# Nanobody mutations at a strand edge of Methanobrevibacter Cas1

An aspartate stands out in this site: it is a charged residue beside a patch of isoleucines, and the starting binder hydrogen-bonds to it from both CDR2 and CDR3. The target is the CRISPR-associated endonuclease Cas1 from Methanobrevibacter, possibly just one domain of it, and the binder is a 124-residue nanobody. All structures are computed, as is every verdict on whether a mutation strengthens, weakens or preserves binding; nothing is measured.

Target sequence: MKIVIDGYNKSIHKKDNQIVIHEKDKIIDSIKASSVNDITITGKGYITFDALNLIAENNIKFMAINPKEC

Starting nanobody: QVQLQESGGGLVQAGGSLRLSCAASGRTSSLKAMGWFRQAPGKEREFVAAIHLNPGITYDADSVKGRFAISRDNAKNTVYLQMNSLKPEDTAVYYCAASEEPMASLVGGRPDYWGQGTQVTVSS

Predicted structure:
Amino acid sequence: MKIVIDGYNKSIHKKDNQIVIHEKDKIIDSIKASSVNDITITGKGYITFDALNLIAENNIKFMAINPKEC
Amino acid sequence: QVQLQESGGGLVQAGGSLRLSCAASGRTSSLKAMGWFRQAPGKEREFVAAIHLNPGITYDADSVKGRFAISRDNAKNTVYLQMNSLKPEDTAVYYCAASEEPMASLVGGRPDYWGQGTQVTVSS
């Protein structure tokens, strides 16, 4: 599964074996890392170090894409 | 309770494009996610794409990566599936789905609501 996140006020966290997506400190989704193959985040989001390690452990392709300048 | 109505299915040549629509009615304020599944003849229903109704998160199946895009209108009661670069293997009945729970339930194939389905046929 591929997840695409518009990263404005979004962040990626870890809880156990789950990837947890926050918006302004509220949890908005949680999904098993083992079911994810790709994550793309656009804009000005962030990822915790724990979440990055979980991504690496599950061989998830992670991309952060900056929006193009107008 | 929520009712889902799909539209926009049909016959299209390989390499073509088609746009599916799903309109939600009833108590739609409780919905958190909407998405699309498909079922080809003799196969199990499979996840295609899903979108959070509040903002900015979409989920795509690997089989349609880069070819299909899910979106919604400003009213938040209608979602669309833009299907590009269609292949004969995309031939299926496409079902709209909706959930009052976060995306994990919908992606896992257990949404709270199903549409009746719309046929998409891709000829070679």

Numbering runs sequentially along each chain and follows no antibody scheme. The aspartate is target Asp29, held by binder His52, Tyr59 and Met103. Binder Gly56, Thr58 and Asp60 pair their backbones with target Asp6, Val4 and Lys2, as neighbouring strands do in a sheet. Between them, binder Ile57 and Tyr59 rest on a largely hydrophobic surface.

Each step mutates the parent, meaning the best design so far, and is compared with it.

## Step 1: Ile57Gln and Thr58Gly

In CDR2, Ile57 packs against target Ile5, Lys10, Ile21 and Ile28, while Thr58 pairs with the backbone of target Val4. This variant is predicted to bind far worse, and it is discarded. No reliable pose emerges. Glutamine brings a polar amide to a greasy patch and glycine loosens the strand, so either could be responsible.

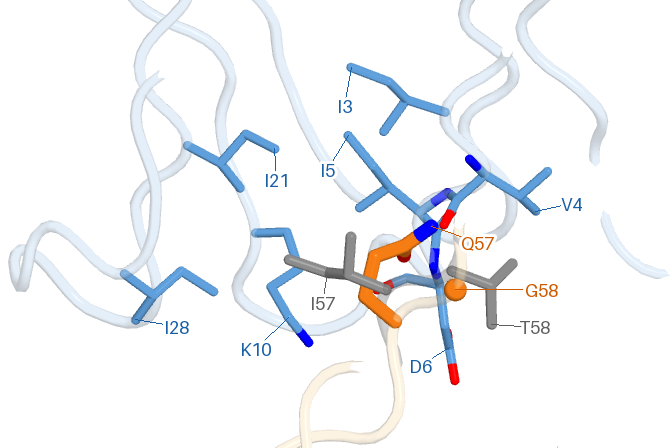
Ile57Gln and Thr58Gly laid onto the parent's pose near target Val4, Ile5, Ile21 and Ile28, with old side chains gray, new ones orange and target residues blue. In every panel, a dashed line is a polar contact in that particular model; the text goes by what most predictions agree on, which may be fewer bonds.

## Step 2: Ile57Met and Tyr59Lys

Ile57 sits on the isoleucine patch, and Tyr59, also in CDR2, covers target Met1, Ile3 and Ile31 while hydrogen-bonding to target Asp29. Introducing this pair sharply decreases predicted affinity, so the parent stays. The complex cannot be modelled with confidence. Two flexible chains, one charged, plausibly fit this surface poorly.

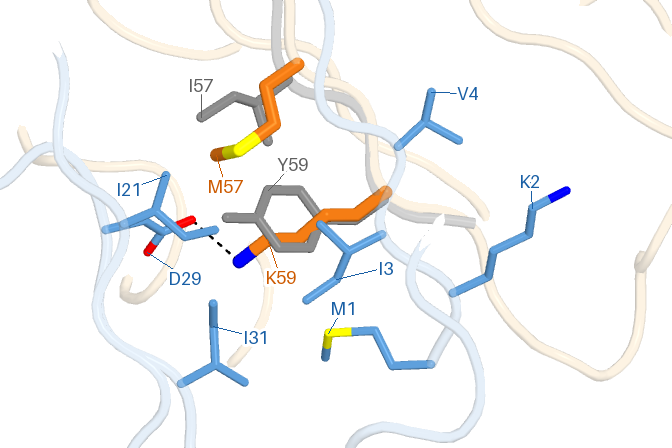
Ile57Met and Tyr59Lys with target Met1, Ile3, Ile21, Asp29 and Ile31.

## Step 3: Gly56Asn and Tyr59Glu

Gly56 in CDR2 bonds to the backbone of target Asp6, and Tyr59 to target Asp29. Predicted target engagement is greatly reduced, and the pair is dropped. There is no dependable pose to inspect. Glutamate would face a like charge at target Asp29, though the asparagine may also contribute.

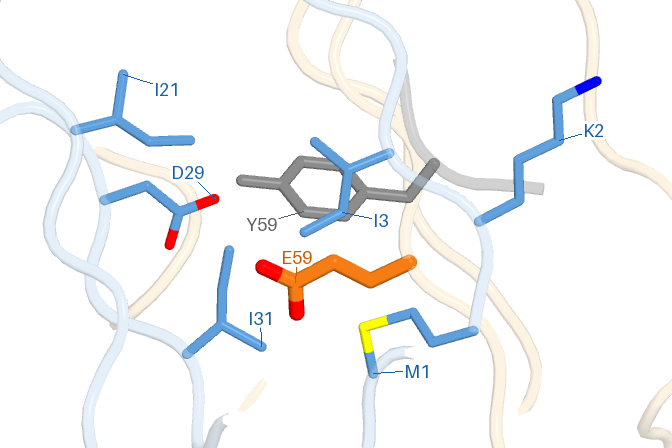
Tyr59Glu with target Met1, Ile3, Asp29 and Ile31.

## Step 4: Val107Thr

Val107 in CDR3 packs against target Met1. Val107Thr is expected to make binding stronger, and the variant becomes the parent. Thr107 touches the same methionine, so the contacts do not explain the gain. Threonine keeps valine's shape but adds a hydroxyl, which may suit a partly exposed position.

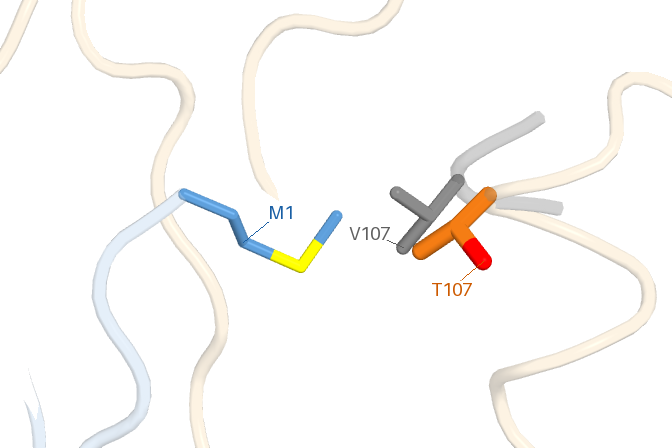
Val107Thr beside target Met1.

## Step 5: Gly56Glu and Tyr59Phe

Gly56 pairs with target Asp6, while Tyr59 now packs on target Met1 and Ile3 and bonds to target Asp29. The variant is predicted to bind much worse and is set aside. Its placement is uncertain. Phenylalanine lacks the hydrogen-bonding hydroxyl, and glutamate could repel target Asp6, but this step cannot separate the two.

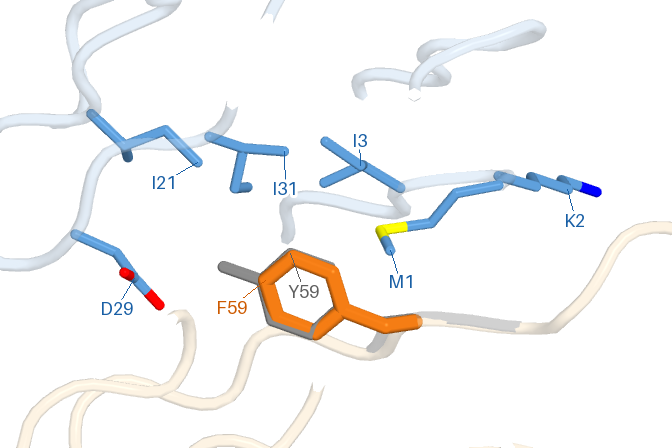
Tyr59Phe with target Met1, Ile3, Asp29 and Ile31.

## Step 6: Pro55Asn and Met103Ile

Pro55 in CDR2 leans on target Lys10, and Met103 in CDR3 makes a backbone hydrogen bond to target Asp29. Introducing both mutations lowers predicted affinity, and the parent stands. Asn55 packs on target Ile28 instead, Ile103 only grazes target Asp29, and binder Gly56 loses its bond to target Asp6. Losing an anchor in each loop may account for the decline.

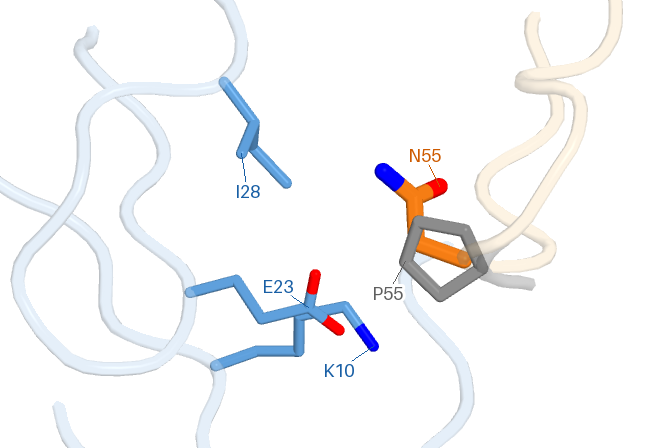
Pro55Asn with target Lys10, Glu23 and Ile28.

## Step 7: Met103Ile

Met103, with its backbone bond to target Asp29, now changes alone. Modelled engagement is reduced, so methionine stays. Ile103 packs against target Asp29 and Ile31 but lacks the hydrogen bond. Branching close to the backbone may shift the loop, and this mutation could explain some or all of the loss in step 6.

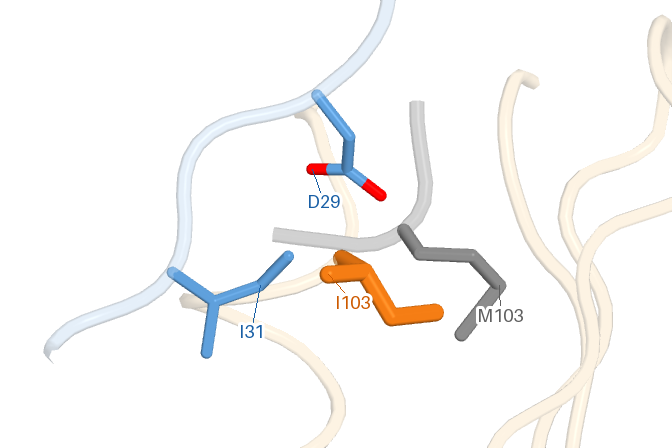
Met103Ile with target Asp29 and Ile31.

## Step 8: Gly56Arg

Gly56 meets target Asp6 through its backbone only. Gly56Arg is expected to make binding neither stronger nor weaker, and it is not adopted. Arg56 merely brushes that aspartate, with no backbone bond or salt bridge. Binder His52 gains packing on target Ile28, while binder Ile57 loses target Ile5 and Lys10. The gains and losses may roughly cancel.

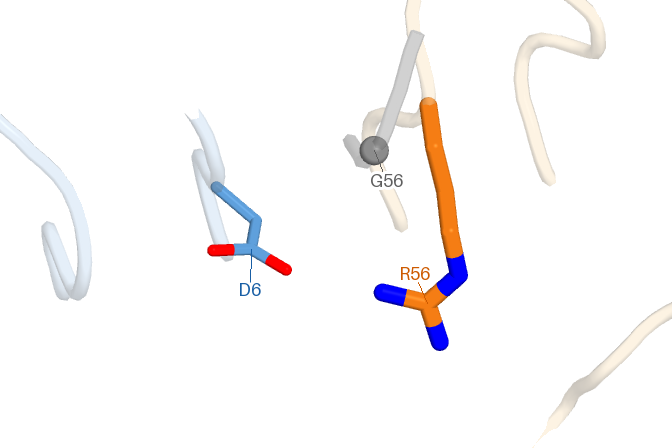
Gly56Arg beside target Asp6.

## Step 9: Gly56Arg and Ile57Val

Gly56 pairs with target Asp6, and Ile57 packs on target Ile5, Lys10, Ile21 and Ile28. This variant is predicted to bind worse and is not kept. No trustworthy pose is found. Since the arginine alone is neutral, the shorter valine seems to be the liability in this particular background.

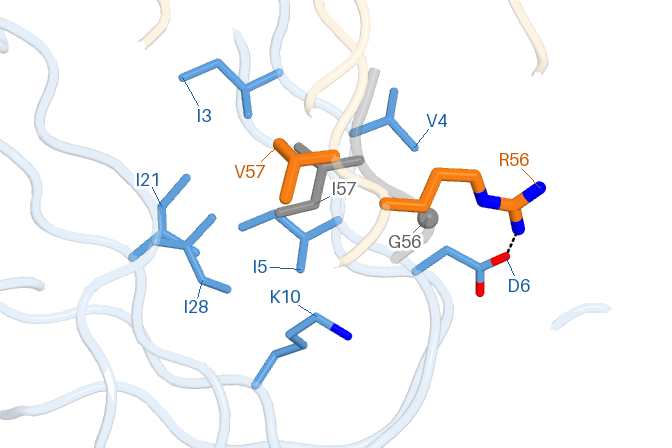
Gly56Arg and Ile57Val with target Ile5, Asp6, Lys10, Ile21 and Ile28.

## Step 10: Ala104Ile and Thr107Ala

In CDR3, Ala104 makes a backbone bond to target Asp29, and Thr107 touches target Met1. Introducing the pair leaves predicted affinity about unchanged, so the parent remains. Ile104 keeps the bond and adds packing on target Ile31, Ala107 still reaches target Met1, and binder Ile57 loses target Ile5. Both positions appear to have some latitude, although opposing effects could be hidden.

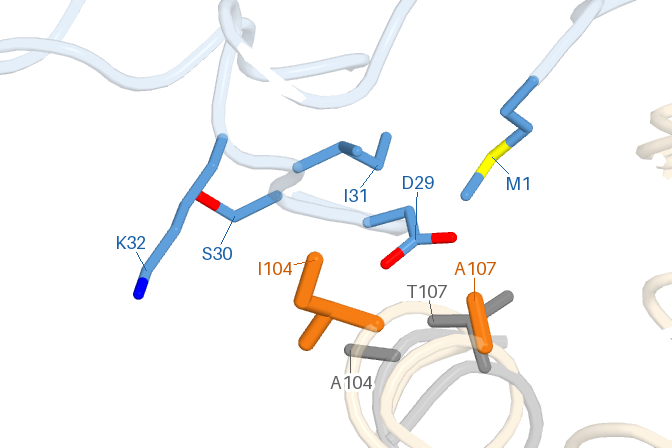
Ala104Ile and Thr107Ala with target Met1, Asp29 and Ile31.

## Step 11: Ile57Leu and Thr58Ile

Ile57 spans the isoleucine patch and target Lys10, and Thr58 pairs with target Val4. Computed engagement falls, and the pair is dropped. Ile58 preserves the backbone bond, but Leu57 reaches only target Ile21. Binder Asp62 also loses packing on target Asn37, and binder Met103 its bond to target Asp29. Leucine is as greasy as isoleucine, so altered shape at one or both positions is the likelier cause.

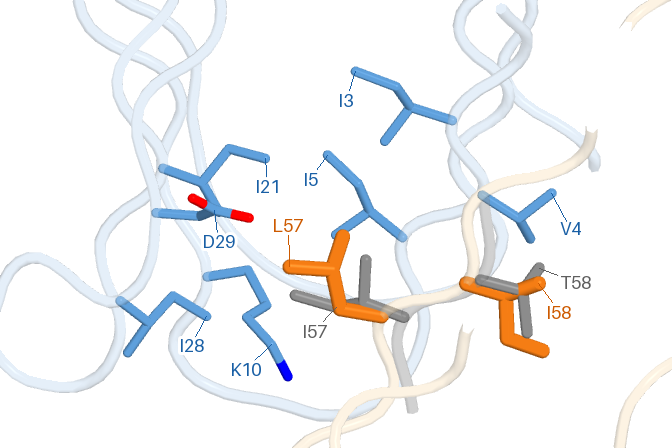
Ile57Leu and Thr58Ile with target Val4, Ile5, Lys10, Ile21 and Ile28.

## Step 12: Ala104Ser

Ala104 offers a backbone hydrogen bond to target Asp29. With Ala104Ser, binding is expected to stay about the same, and alanine is retained. Ser104 makes only glancing contact with target Asp29 and Ser30. The bond from this position seems dispensable, perhaps because other binder residues hold the same aspartate.

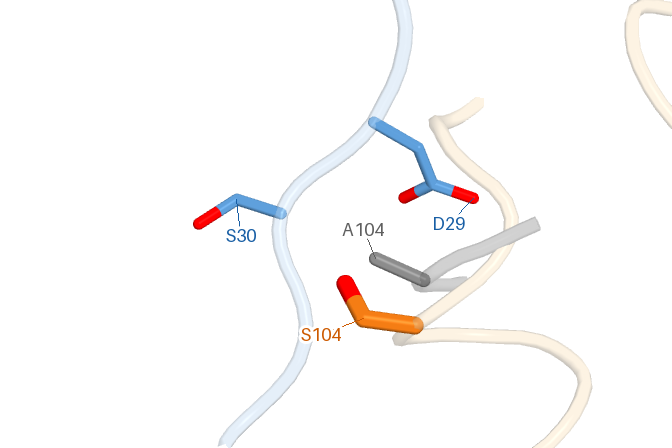
Ala104Ser with target Asp29 and Ser30.

## Step 13: Gly56Asp and Thr58Pro

Gly56 and Thr58 pair with the backbones of target Asp6 and Val4. The variant is predicted to bind far worse and is discarded. Modelling gives no firm pose. Proline has no amide hydrogen for strand pairing, and aspartate brings negative charge toward target Asp6, so both are plausible causes.

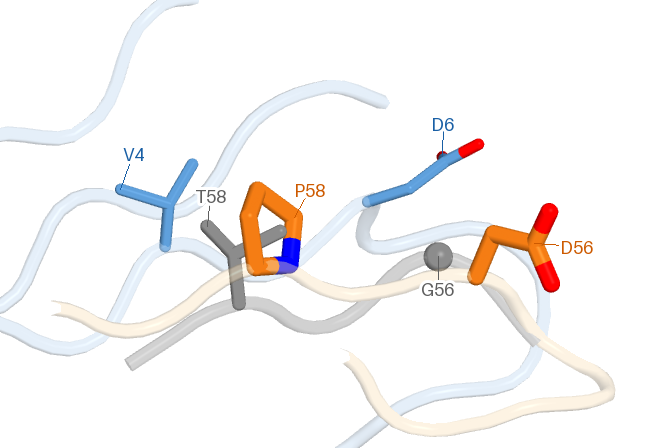
Gly56Asp and Thr58Pro laid onto the parent's pose near target Val4 and Asp6.

## Step 14: Pro55Asn and Gly56Arg

Pro55 rests on target Lys10, and Gly56 pairs with target Asp6. Introducing the two mutations together greatly increases predicted affinity, and this variant becomes the parent.

Asn55 hydrogen-bonds to target Glu23 and packs on target Ile28. Arg56 keeps the backbone bond to target Asp6 and adds packing and a salt bridge there, while binder His52 gains a hydrogen bond and packing at target Asp29. Neither mutation forms its new polar contact in earlier steps. Removing the rigid proline may let the loop present both side chains to the acidic residues.

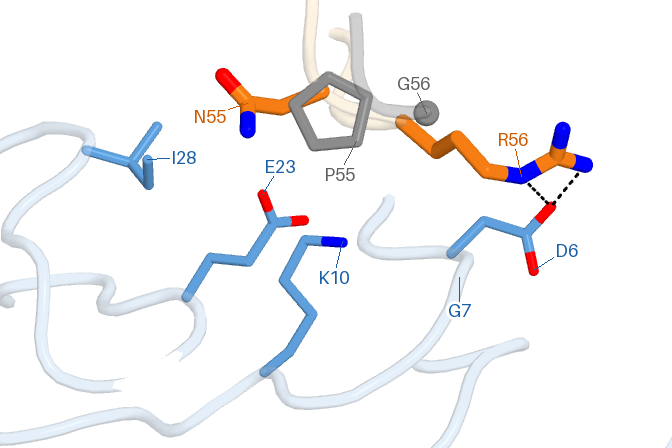
Pro55Asn and Gly56Arg with target Asp6, Lys10, Glu23 and Ile28.

## Step 15: Arg56Gly and Ala104Val

Arg56 holds target Asp6 by backbone bond, packing and salt bridge, and Ala104 bonds to target Asp29. Predicted engagement drops steeply, so the parent stays. The pose becomes unreliable. Position 104 has tolerated isoleucine and serine, which makes the missing arginine the stronger suspect, though valine is not tested alone.

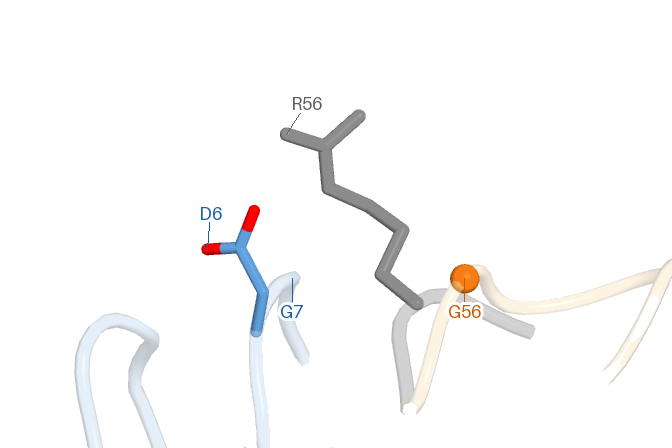
Arg56Gly with target Asp6 and Gly7.

## Step 16: Arg56Asn and Tyr59Met

Arg56 forms the salt bridge with target Asp6, and Tyr59 covers target Met1, Ile3 and Ile31 while bonding to target Asp29. These mutations are expected to weaken binding and are not kept. Asn56 retains the backbone bond and packing, and Met59 covers the same hydrophobic residues. However, the salt bridge and the tyrosine's hydrogen bond vanish, and binder Asn55 loses target Glu23 and Ile28. Packing apparently cannot replace those polar links.

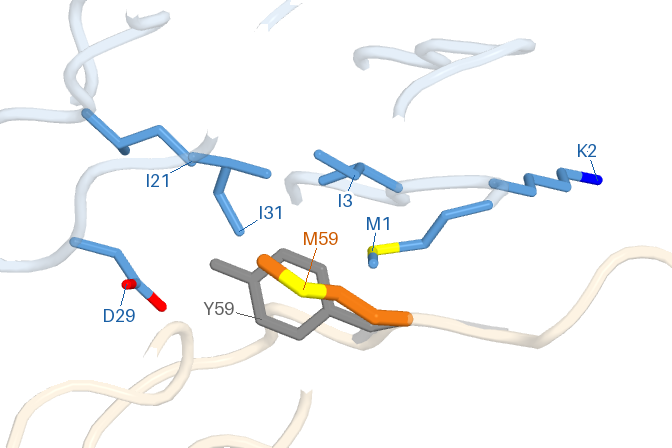
Tyr59Met with target Met1, Ile3, Asp29 and Ile31.

## Step 17: Ile57Val

In this parent, Ile57 packs on target Ile5, Lys10 and Ile21. The Ile57Val variant is predicted to bind about equally, and isoleucine stays. Val57 touches only target Ile5. The contrast with step 9 suggests that a loop secured by Asn55 and Arg56 together depends less on packing at position 57.

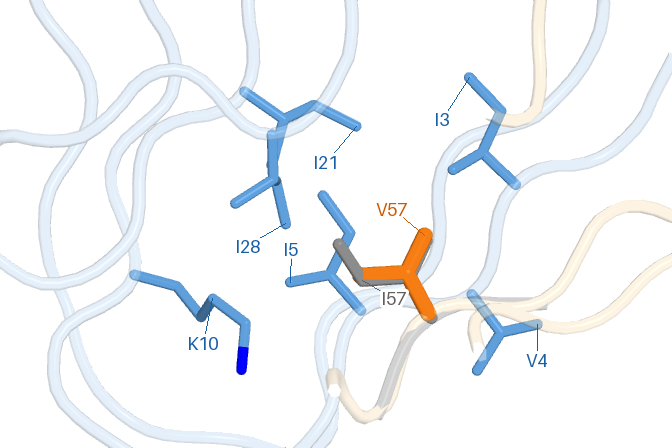
Ile57Val with target Ile5, Lys10, Ile21 and Ile28.

## Step 18: Ala33Leu and Thr58Arg

Ala33 in CDR1 has no persistent target contact, and Thr58 pairs with the backbone of target Val4. Introducing both mutations greatly raises predicted affinity, giving a new parent.

Arg58 keeps the backbone bond and adds packing on target Val4, while Leu33 makes no lasting contact. Binder Ile57 loses target Ile5, and binder Ala104 its bond to target Asp29. These contacts hardly explain so large a gain. Arginine's long stem may cover the valine, or leucine may brace the loops from within, but neither is tested alone.

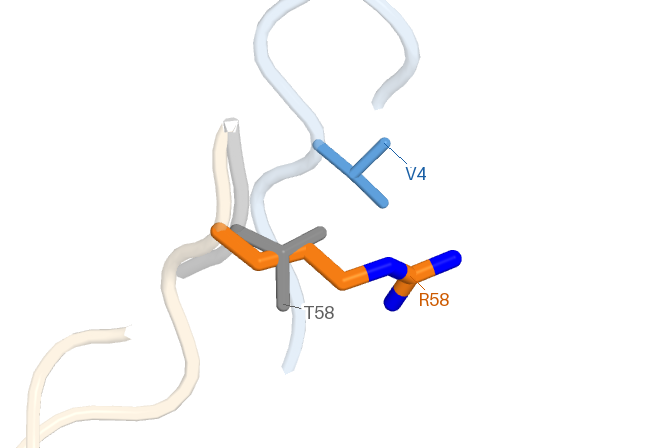
Thr58Arg beside target Val4.

## Step 19: Arg58Leu and Pro102Phe

Arg58 bonds to and packs on target Val4, and Pro102 in CDR3 rests against target Asp29. Modelled engagement is greatly reduced, and the parent is retained. Leu58 keeps both contacts, and Phe102 spreads across target Ile27, Ile28 and Asp29, so the contacts do not reveal the cause. Loss of arginine's charge or proline's rigidity may outweigh the extra packing.

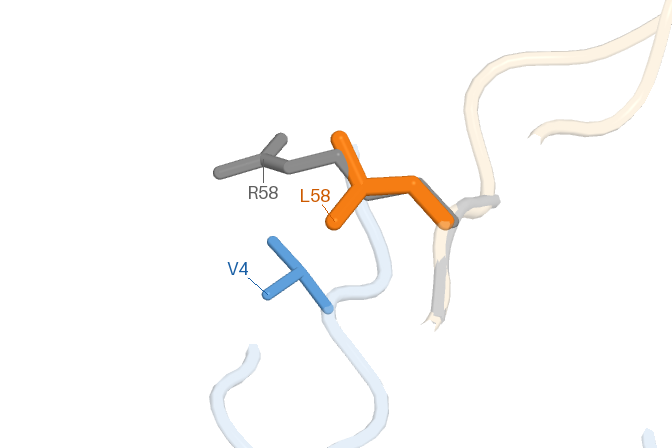
Arg58Leu beside target Val4.

## The resulting design

The best design is the step 18 variant, which carries Ala33Leu, Pro55Asn, Gly56Arg, Thr58Arg and Val107Thr. It is predicted to bind far better than the starting nanobody, with a confidently modelled interface.

Final nanobody: QVQLQESGGGLVQAGGSLRLSCAASGRTSSLKLMGWFRQAPGKEREFVAAIHLNNRIRYDADSVKGRFAISRDNAKNTVYLQMNSLKPEDTAVYYCAASEEPMASLTGGRPDYWGQGTQVTVSS

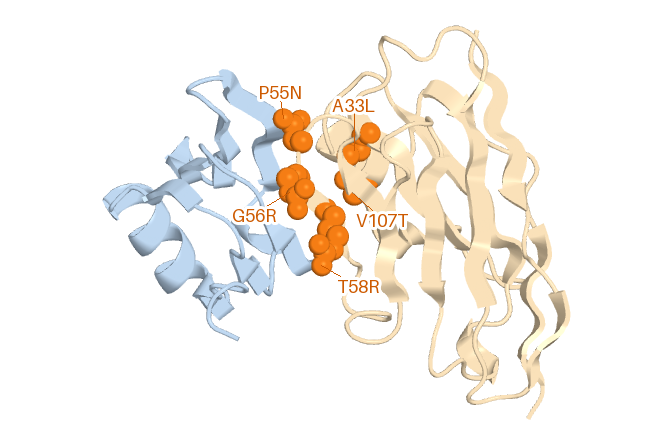
The whole final complex, with the target pale blue, the binder pale orange and side chains that differ from the start as orange spheres.

## What this target wants from a binder

The predictions favor a binder that pairs positions 56, 58 and 60 with the backbones of target Asp6, Val4 and Lys2. They favor Asn55 and Arg56 together, reaching target Glu23 and Asp6, and Arg58 in company with Leu33. Position 57 suits a branched hydrophobe, most reliably isoleucine. Tyrosine at 59 both covers hydrophobic surface and bonds to target Asp29, and every variant replacing it is predicted to fare worse, although each carries a second mutation.

Binder His52, Pro102 and Met103 also surround target Asp29, with methionine preferred over isoleucine at 103. Threonine is favored over valine at 107, and position 104 appears permissive. Framework Asp62 and Lys65 link to target Asn37 and Asp38 respectively, but are never varied.

On the evidence of paired mutations, the predictions argue against acidic side chains at 56 or 59, glycine or proline at 58, and glutamine at 57. They also caution against trading polar links or loop rigidity for more hydrophobic contact.